# An antibody Fv against a small CPxCG-related zinc finger protein

## The starting interface

The starting design is an antibody Fv that sits across two loop regions of a small CPxCG-related zinc finger protein from Bacteroidales. All structures and binding effects here are computed predictions, with no experimental measurements behind them.

Target sequence: MAHSHEKECPTCGAVIYIQVVSMGVHGGKDTEEAYCPICGTLLYTAMTDGWFEKSVVSPPTKSPYKK

Starting design: VH: QVQLQQWGAGLLKPSETLSLTCAVYGGSIIYYLLSWIRQPPGKGLEWIGEIFAAVITDYNPSLKSRVTISVDTSKNQFSLKLSSVTAADTAVYYCARSGLIKGQPAEHNWGQGTLVTVSS VL: DVVMTQSPLSLPVTPGEPASISCRSSQSPNEFFGKILLDWYLQKPGQSPQLLIYLVSNRYSGVPDRFSGSGSGTDFTLKISRVEAEDVGVYYCMQVNDETNTFGQGTKVEIK

In silico complex, binder last:
């Protein structure tokens, strides 16, 4: 069963749904990183034997270049 | 290969509204930085404004009261309106598109330019 | 208002020789991931501008390594280690801050 959570990107304000997709018990775990699909900010890091799937739940609220 | 094609009326009278459209072929416009830049004949570049994620606008303060930039996501297009034009608005107008991955433009594209002349 | 000052405004060069263009901002540009939002563009004769350098020192895709950017604070430099005939045109710096995006006046590079 994949684990999931929402993370607000601290740079652009988008809300990203992050879902861990696992390969099962046969794969070794490694450090994986989840980046904001809009601006590239690192959102989440975990040891997993799979990867992160990401989707935008709420659009950005500001330009990543400006406050 | 992403290409930007732009169009709109090239000859205006004072007080009219400049209206230009930029279509993006071969790439997305969602979550890209979309800009308009102008260049008076024989002069340098001037940033007009930009729109990010179809809704977040930022405009040159000297033009802000007259400028609107908008996106039509269904047509993969974005547009510039500049109201109450004068001869000072005569310029070549460019559209541009930029990606924002970790502060590196993954893609950066310009339109071909459109000369807009404001006459009496 | 943010003023970007380029020097020189005209730069005649001999092919094979180095060139250096200065850009000074009246206000500090914004940062993105700790890097300064200062870019360089080239407009070749009869063409649209094209991105050369972004975030002070990063070459855009396809830009030859003879182009390099440097600087900090409000002072920035574009260098061409050995100028080629295809490098002629007008070079612009551009800054981004919360108030506005601002181009420099341009530096015209031409073969003498």
């Amino acid at each position: 069963m994949a684990h999931s959570h929402e993370k607000e990107c601290p740079t652009c304000g988008a809300v990203i749904y992050i879902q861990v997709v696992s390969m099962g018990v046969h794969g070794g775990k490694d450090t994986e990183e989840a980046y904001c699909p809009i601006c590239g900010t690192l959102l989440y890091t975990a040891m997993t034997d799979g990867w992160f799937e990401k989707s935008v739940v709420s659009p950005p609220t500001k330009s990543p270049y400006k406050k | 290969q992403v290409q930007l094609q732009q169009w709109g009326a090239g000859l205006l009278k004072p007080s009219e509204t400049l209206s230009l459209t930029c279509a993006v072929y071969g790439g997305s416009i969602i979550y890209y930085l979309l800009s308009w830049i102008r260049q008076p004949p024989g002069k340098g570049l001037e940033w007009i404004g930009e729109i990010f994620a179809a809704v977040i606008t930022d405009y040159n303060p000297s033009l802000k009261s007259r400028v609107t930039i908008s996106v039509d996501t269904s047509k993969n297009q974005f547009s510039l309106k500049l109201s109450s034009v004068t001869a000072a608005d005569t310029a070549v107008y460019y559209c541009a598109r930029s990606g924002l991955i970790k502060g590196q433009p993954a893609e950066h594209n310009w339109g071909q330019g459109t000369l807009v002349t404001v006459s009496s | 208002d943010v003023v970007m000052t380029q020097s020189p405004l005209s730069l005649p060069v001999t092919p094979g020789e180095p060139a250096s263009i200065s850009c000074r901002s009246s206000q500090s540009p914004n940062e993105f991931f700790g890097k300064i939002l200062l870019d360089w563009y080239l407009q070749k004769p009869g063409q649209s501008p094209q991105l050369l350098i972004y975030l002070v020192s990063n070459r855009y895709s396809g830009v030859p390594d003879r182009f390099s950017g440097s600087g900090s604070g409000t002072d920035f430099t574009l260098k061409i280690s050995r100028v080629e005939a295809e490098d002629v045109g007008v070079y612009y710096c551009m800054q981004v801050n919360d108030e506005t995006n601002t181009f420099g006046q341009g530096t015209k590079v031409e073969i003498k």

Binder residues are marked HC (heavy chain) or LC (light chain), and unmarked residues belong to the target. Numbering is sequential along each chain and follows no antibody scheme.

Most of the interface lies on the target's C-terminal tail. HC Tyr31 and HC Phe52 bridge Pro60 in that tail and Ile38 in the other loop, while HC Ile56 lies along Pro60 to Lys62. Target Tyr65 is surrounded by HC Leu33, HC Leu100, LC Phe32 and LC Leu37, and Lys66 forms a salt bridge with HC Asp58.

Each variant is built on, and compared with, the best design so far, called the reference. Only a predicted gain is carried forward.

## CDR-H2 and CDR-H3

HC Phe52 to Thr gives a predicted loss. The phenylalanine ring rests against Ile38, Pro60 and Pro64, whereas threonine only grazes Pro60 and Lys62. HC Ala53 and HC Ile56 also lose Pro60, although HC Ala54 gains Thr61 and HC Leu100 gains Ile38. A small polar side chain probably cannot cover this broad nonpolar patch.

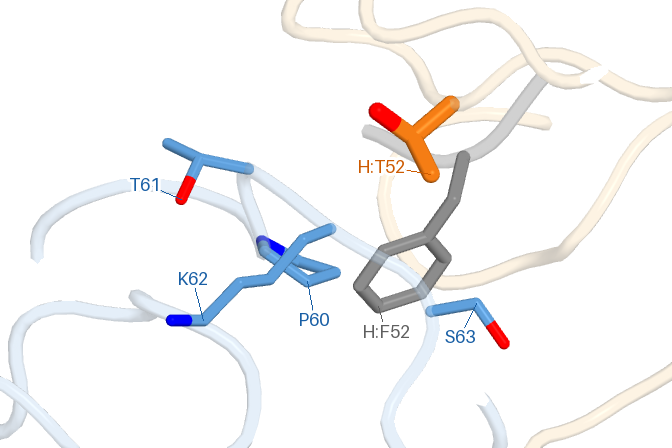
HC Phe52 to Thr near Pro60, Thr61, Lys62 and Ser63, with the old binder laid onto the new pose, the old side chain gray, the new one orange and target residues blue. Throughout, dashed lines are the polar contacts of just the one model drawn; a bond that most other predictions lack is treated as absent in the text.

HC Lys102 to Ser leaves predicted affinity about the same. Lysine lies against Gly40, while the shorter serine scarcely reaches Cys39 and Gly40. Neither the length nor the charge of lysine seems to contribute much.

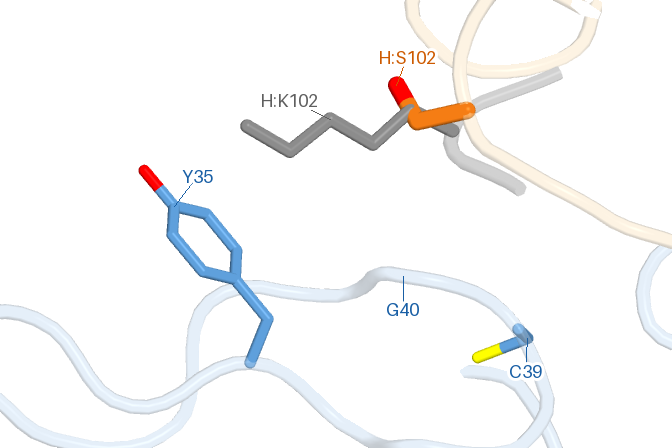
HC Lys102 to Ser, with target Tyr35, Cys39 and Gly40.

HC Leu100 to Phe is expected neither to help nor to hurt. Leucine touches Pro64 and Tyr65; phenylalanine keeps only Tyr65, and LC Phe33 picks up Gly40. The ring appears to fit without offering an advantage.

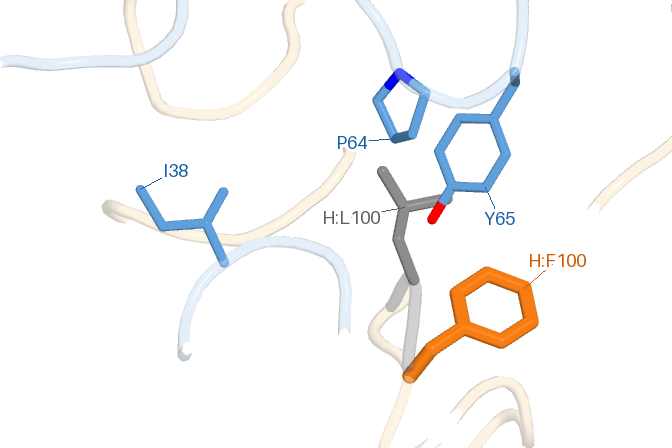
HC Leu100 to Phe, with target Ile38, Pro64 and Tyr65.

## Around target Tyr65 and Gly40

LC Leu37 to Tyr brings a large predicted loss. Leucine sits against Tyr65, but the variant cannot be placed reliably on the target, so its contacts are unknown. One plausible reading is that the longer, rigid side chain crowds the space Tyr65 needs.

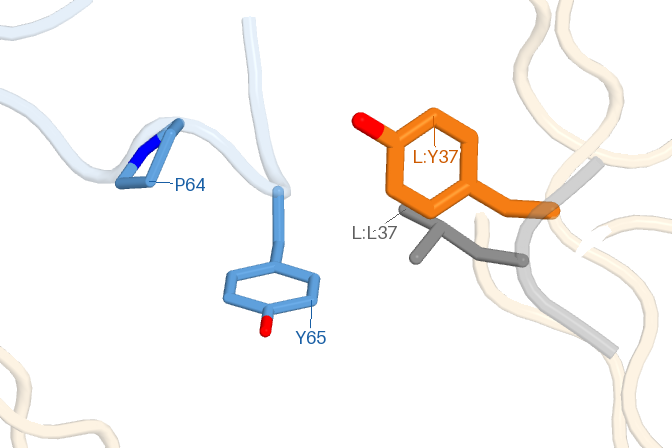
LC Leu37 to Tyr, with target Pro64 and Tyr65.

With HC Lys102 to Trp, predicted affinity is essentially unchanged. Despite its size, tryptophan only brushes Gly40, where lysine made fuller contact, and LC Phe33 now meets that glycine. Since serine is also tolerated, this side chain probably lies at the rim of the interface, where extra bulk need not bury extra surface.

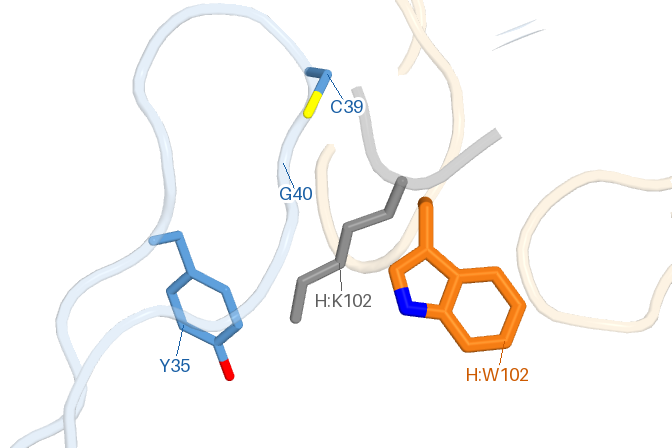
HC Lys102 to Trp, with target Tyr35, Cys39 and Gly40.

LC Phe32 to Tyr is predicted to be neutral. The ring stays against Pro64 and Tyr65, and the added hydroxyl hydrogen-bonds to the Cys39 backbone. Meanwhile, the backbone of LC Asn97 loses its hydrogen bond to Lys66. These changes may cancel, and a new hydrogen bond often earns little because its partners must give up bonds to water.

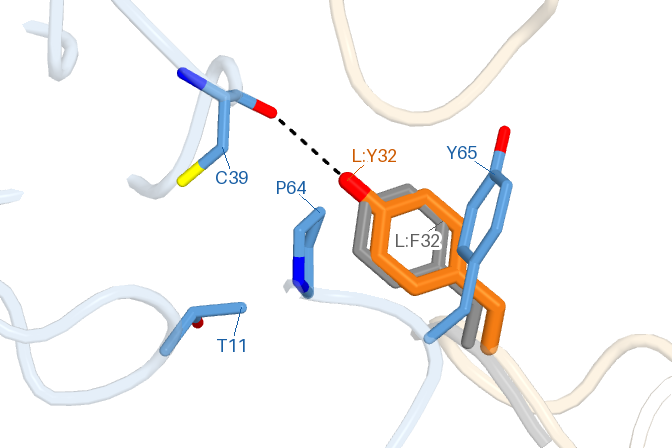
LC Phe32 to Tyr, with target Thr11, Cys39, Pro64 and Tyr65.

LC Phe32 to Pro yields no predicted gain or loss. Proline makes only glancing contact with Pro64 and Tyr65, which the aromatic ring covered, and LC Phe33 loses Thr41. The contacts do not explain why this thinner packing is tolerated.

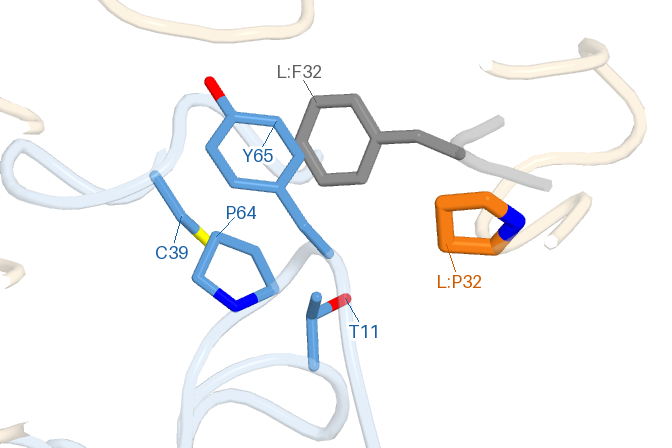
LC Phe32 to Pro, with target Thr11, Cys39, Pro64 and Tyr65.

## CDR-H1 and CDR-L1

HC Leu34 to Trp gives a predicted gain and becomes the reference. Neither side chain is in lasting contact with the target, so the changes appear elsewhere. HC Glu50 forms a salt bridge with Lys66, HC Phe52 reaches Tyr65, and HC Val55 meets Pro59. In exchange, HC Leu100 loses Pro64 and LC Asn97 loses its backbone hydrogen bond to Lys66. The new contacts all come from CDR-H2, which suggests that tryptophan alters packing within the heavy domain and repositions that loop.

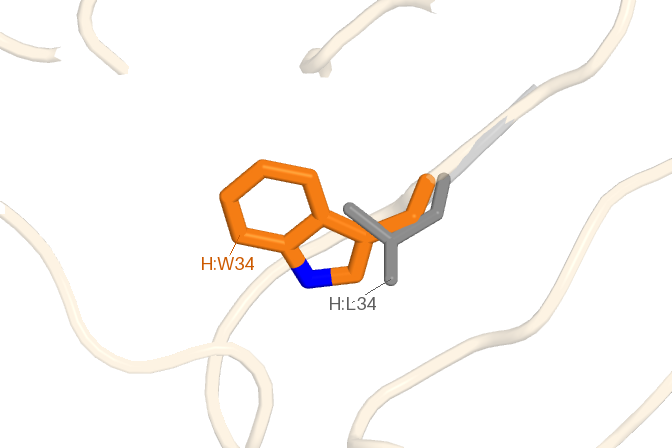
HC Leu34 to Trp, with no target residue close enough to draw.

Predicted affinity holds steady with LC Leu37 to Ile. Isoleucine contacts Tyr65 as leucine does. Set beside the tyrosine variant, this suggests that branching matters little as long as the side chain stays aliphatic and similar in size.

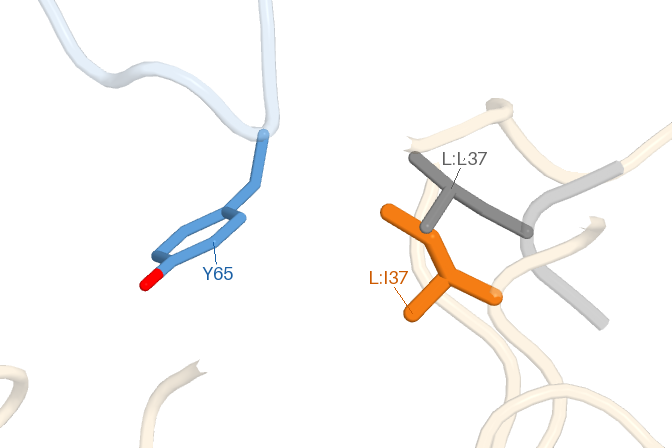
LC Leu37 to Ile, with target Tyr65.

HC Leu33 to Thr makes little predicted difference. Threonine retains only a trace of leucine's contact with Tyr65, and the salt bridge from HC Glu50 to Lys66 disappears. That bridge thus seems dispensable, a reason not to credit it alone for the gain from HC Trp34.

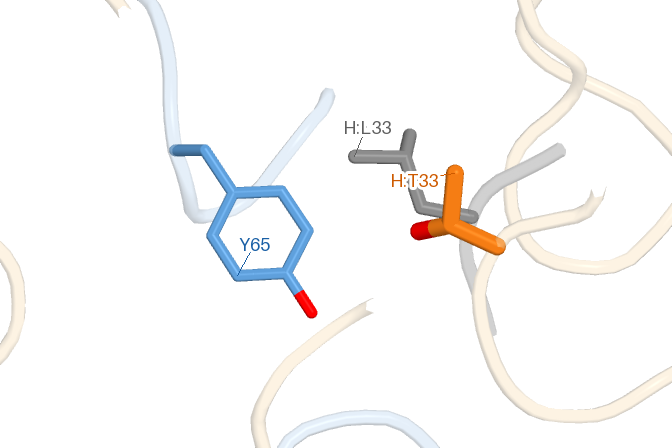
HC Leu33 to Thr, with target Tyr65.

## The loops around the target's tail

LC Val96 to Thr is expected to have no real effect. The two side chains have nearly the same shape, and both rest against Lys66. Exchanging a methyl for a hydroxyl appears acceptable beside this charged residue.

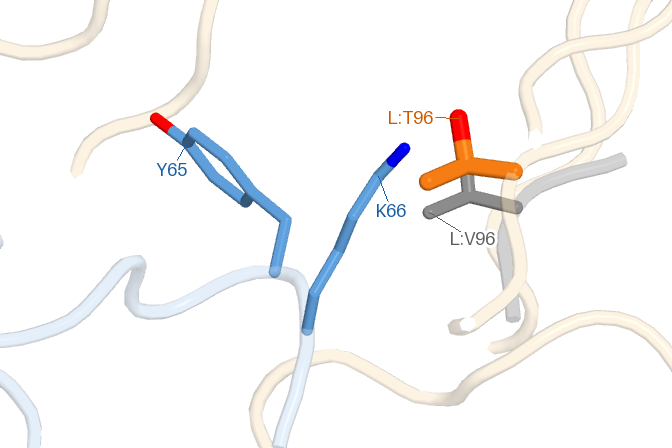
LC Val96 to Thr, with target Tyr65 and Lys66.

With HC Ala106 to Pro, predicted affinity is higher, and the substitution joins HC Trp34 in the reference. Neither alanine nor proline consistently touches the target, and no clear change in contacts explains the result. Proline restricts backbone rotation, so it may hold CDR-H3 in a shape suited to binding.

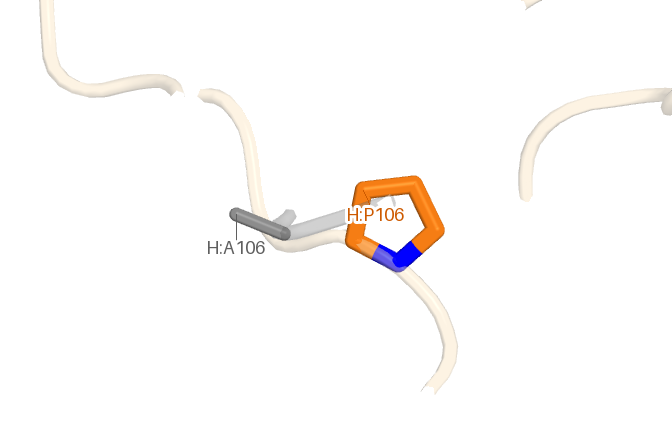
HC Ala106 to Pro, with no target residue near enough to show.

LC Val96 to Thr, repeated on the reference containing HC Pro106, is again neutral in the prediction. Contact with Lys66 persists, consistent with shape mattering more than polarity here.

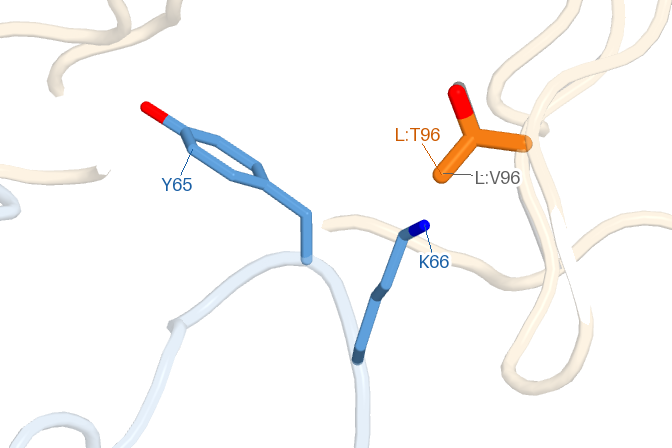
LC Val96 to Thr, beside target Tyr65 and Lys66.

Repeating LC Leu37 to Ile on this reference also leaves predicted affinity level. Either isomer lies against Tyr65, so the tolerance holds with or without the proline.

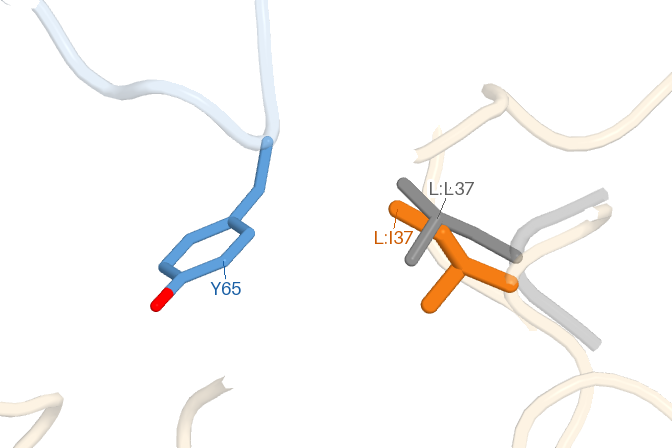
LC Leu37 to Ile, beside target Tyr65.

LC Asp98 to Gln produces no appreciable predicted change. Glutamine preserves both the packing against Lys67 and the hydrogen bond to its backbone, and also reaches Lys66. Around Lys66, the LC Asn97 backbone hydrogen bond returns, while the HC Glu50 salt bridge and the packing from HC Asp58 are lost. A neutral polar side chain apparently serves as well as an acidic one.

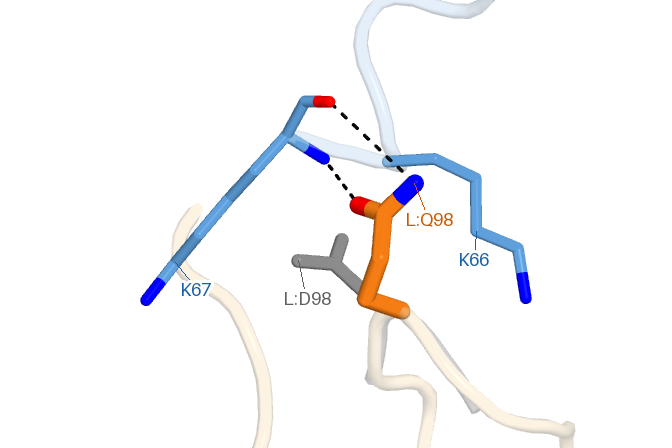
LC Asp98 to Gln, with target Lys66 and Lys67.

For HC Asp58 to Thr, predicted affinity stays about where it was. Threonine still touches Lys66 but cannot form aspartate's salt bridge, and the HC Glu50 bridge goes too. The backbones of LC Asn97 and LC Thr100 now hydrogen-bond to Lys66 and may compensate, since a flexible lysine can often exchange one polar partner for another.

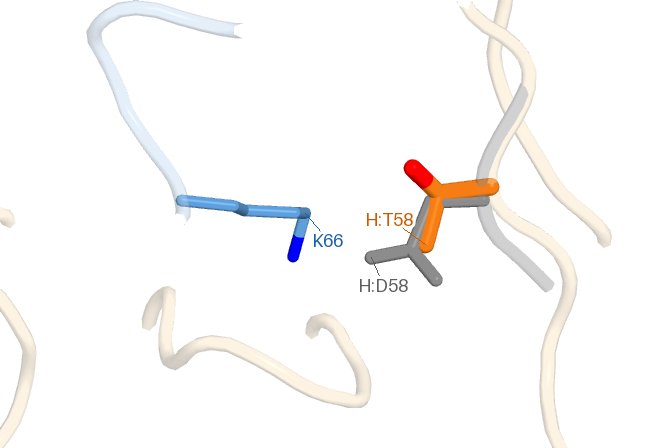
HC Asp58 to Thr, with target Lys66.

## Beside target Cys39 and Pro64

HC Ile101 to Phe is expected to hurt. Isoleucine contacts Cys39, whereas phenylalanine spreads over Pro37, Ile38, Cys39 and Gly40. New packing also joins HC Ile56 to Ser63, HC Leu100 to Tyr65 and HC Lys102 to Tyr35. However, HC Phe52 loses Ser63 and Tyr65, and HC Glu50 loses its bridge to Lys66. The larger ring may shift the target's tail away from HC Phe52, so that broader local contact comes at a cost elsewhere.

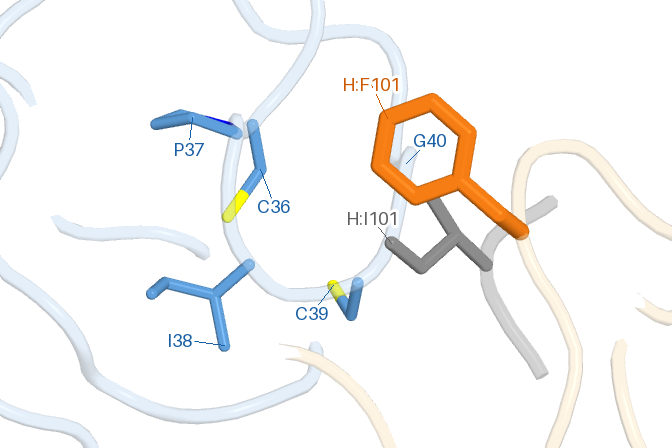
HC Ile101 to Phe, with target Cys36, Pro37, Ile38, Cys39 and Gly40.

With LC Phe32 to Leu, predicted affinity is lower. Leucine keeps the contacts with Pro64 and Tyr65, and LC Asn97 regains its backbone hydrogen bond to Lys66. The HC Glu50 salt bridge and the contact of LC Phe33 with Thr41 are lost, but each has also vanished in neutral variants. Nor does a simple need for an aromatic ring fit, because proline is tolerated here, albeit in the starting design. The contacts leave this loss unexplained.

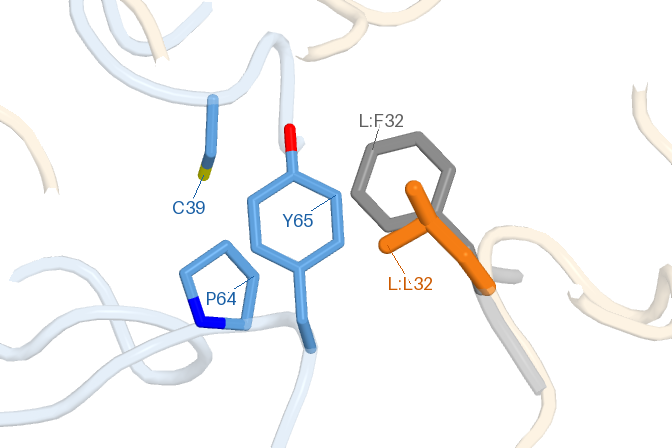
LC Phe32 to Leu, with target Cys39, Pro64 and Tyr65.

## The interface as a whole

The best design combines HC Leu34 to Trp with HC Ala106 to Pro. It shows a large predicted gain over the start, and its interface is modelled with moderate confidence.

Final design: VH: QVQLQQWGAGLLKPSETLSLTCAVYGGSIIYYLWSWIRQPPGKGLEWIGEIFAAVITDYNPSLKSRVTISVDTSKNQFSLKLSSVTAADTAVYYCARSGLIKGQPPEHNWGQGTLVTVSS VL: DVVMTQSPLSLPVTPGEPASISCRSSQSPNEFFGKILLDWYLQKPGQSPQLLIYLVSNRYSGVPDRFSGSGSGTDFTLKISRVEAEDVGVYYCMQVNDETNTFGQGTKVEIK

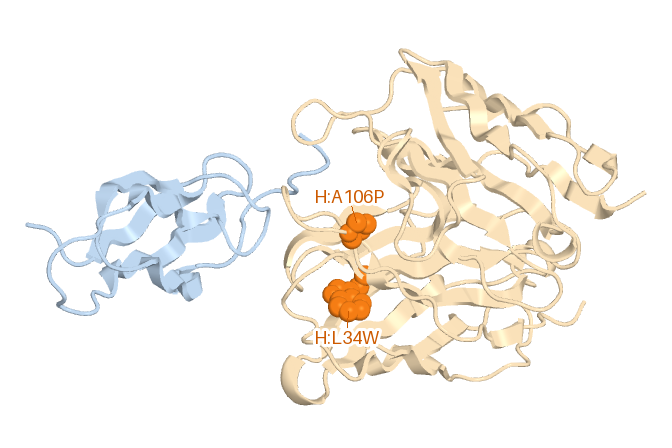
The final complex, with the target pale blue, the binder pale orange and the side chains that differ from the start as orange spheres.

The predictions favor a binder that covers the target's Ile38, Pro60, Pro64 and Tyr65 with well-fitted nonpolar side chains. That means a broad aromatic ring at HC 52 and a medium aliphatic residue, leucine or isoleucine, at LC 37. Isoleucine is preferred to phenylalanine at HC 101, beside Cys39, while phenylalanine, tyrosine and proline fare alike at LC 32 in the starting design. Behind the contact surface, the predictions favor tryptophan at HC 34 and proline at HC 106, probably as support for the loops.

Target Lys66 and Lys67 appear to accept either acidic or neutral polar partners at HC 58 and LC 98, at least when these are changed singly. HC 33, HC 100, HC 102 and LC 96 also allow some latitude. The substitutions to avoid, by these predictions, are threonine at HC 52, phenylalanine at HC 101, leucine at LC 32 and, above all, tyrosine at LC 37.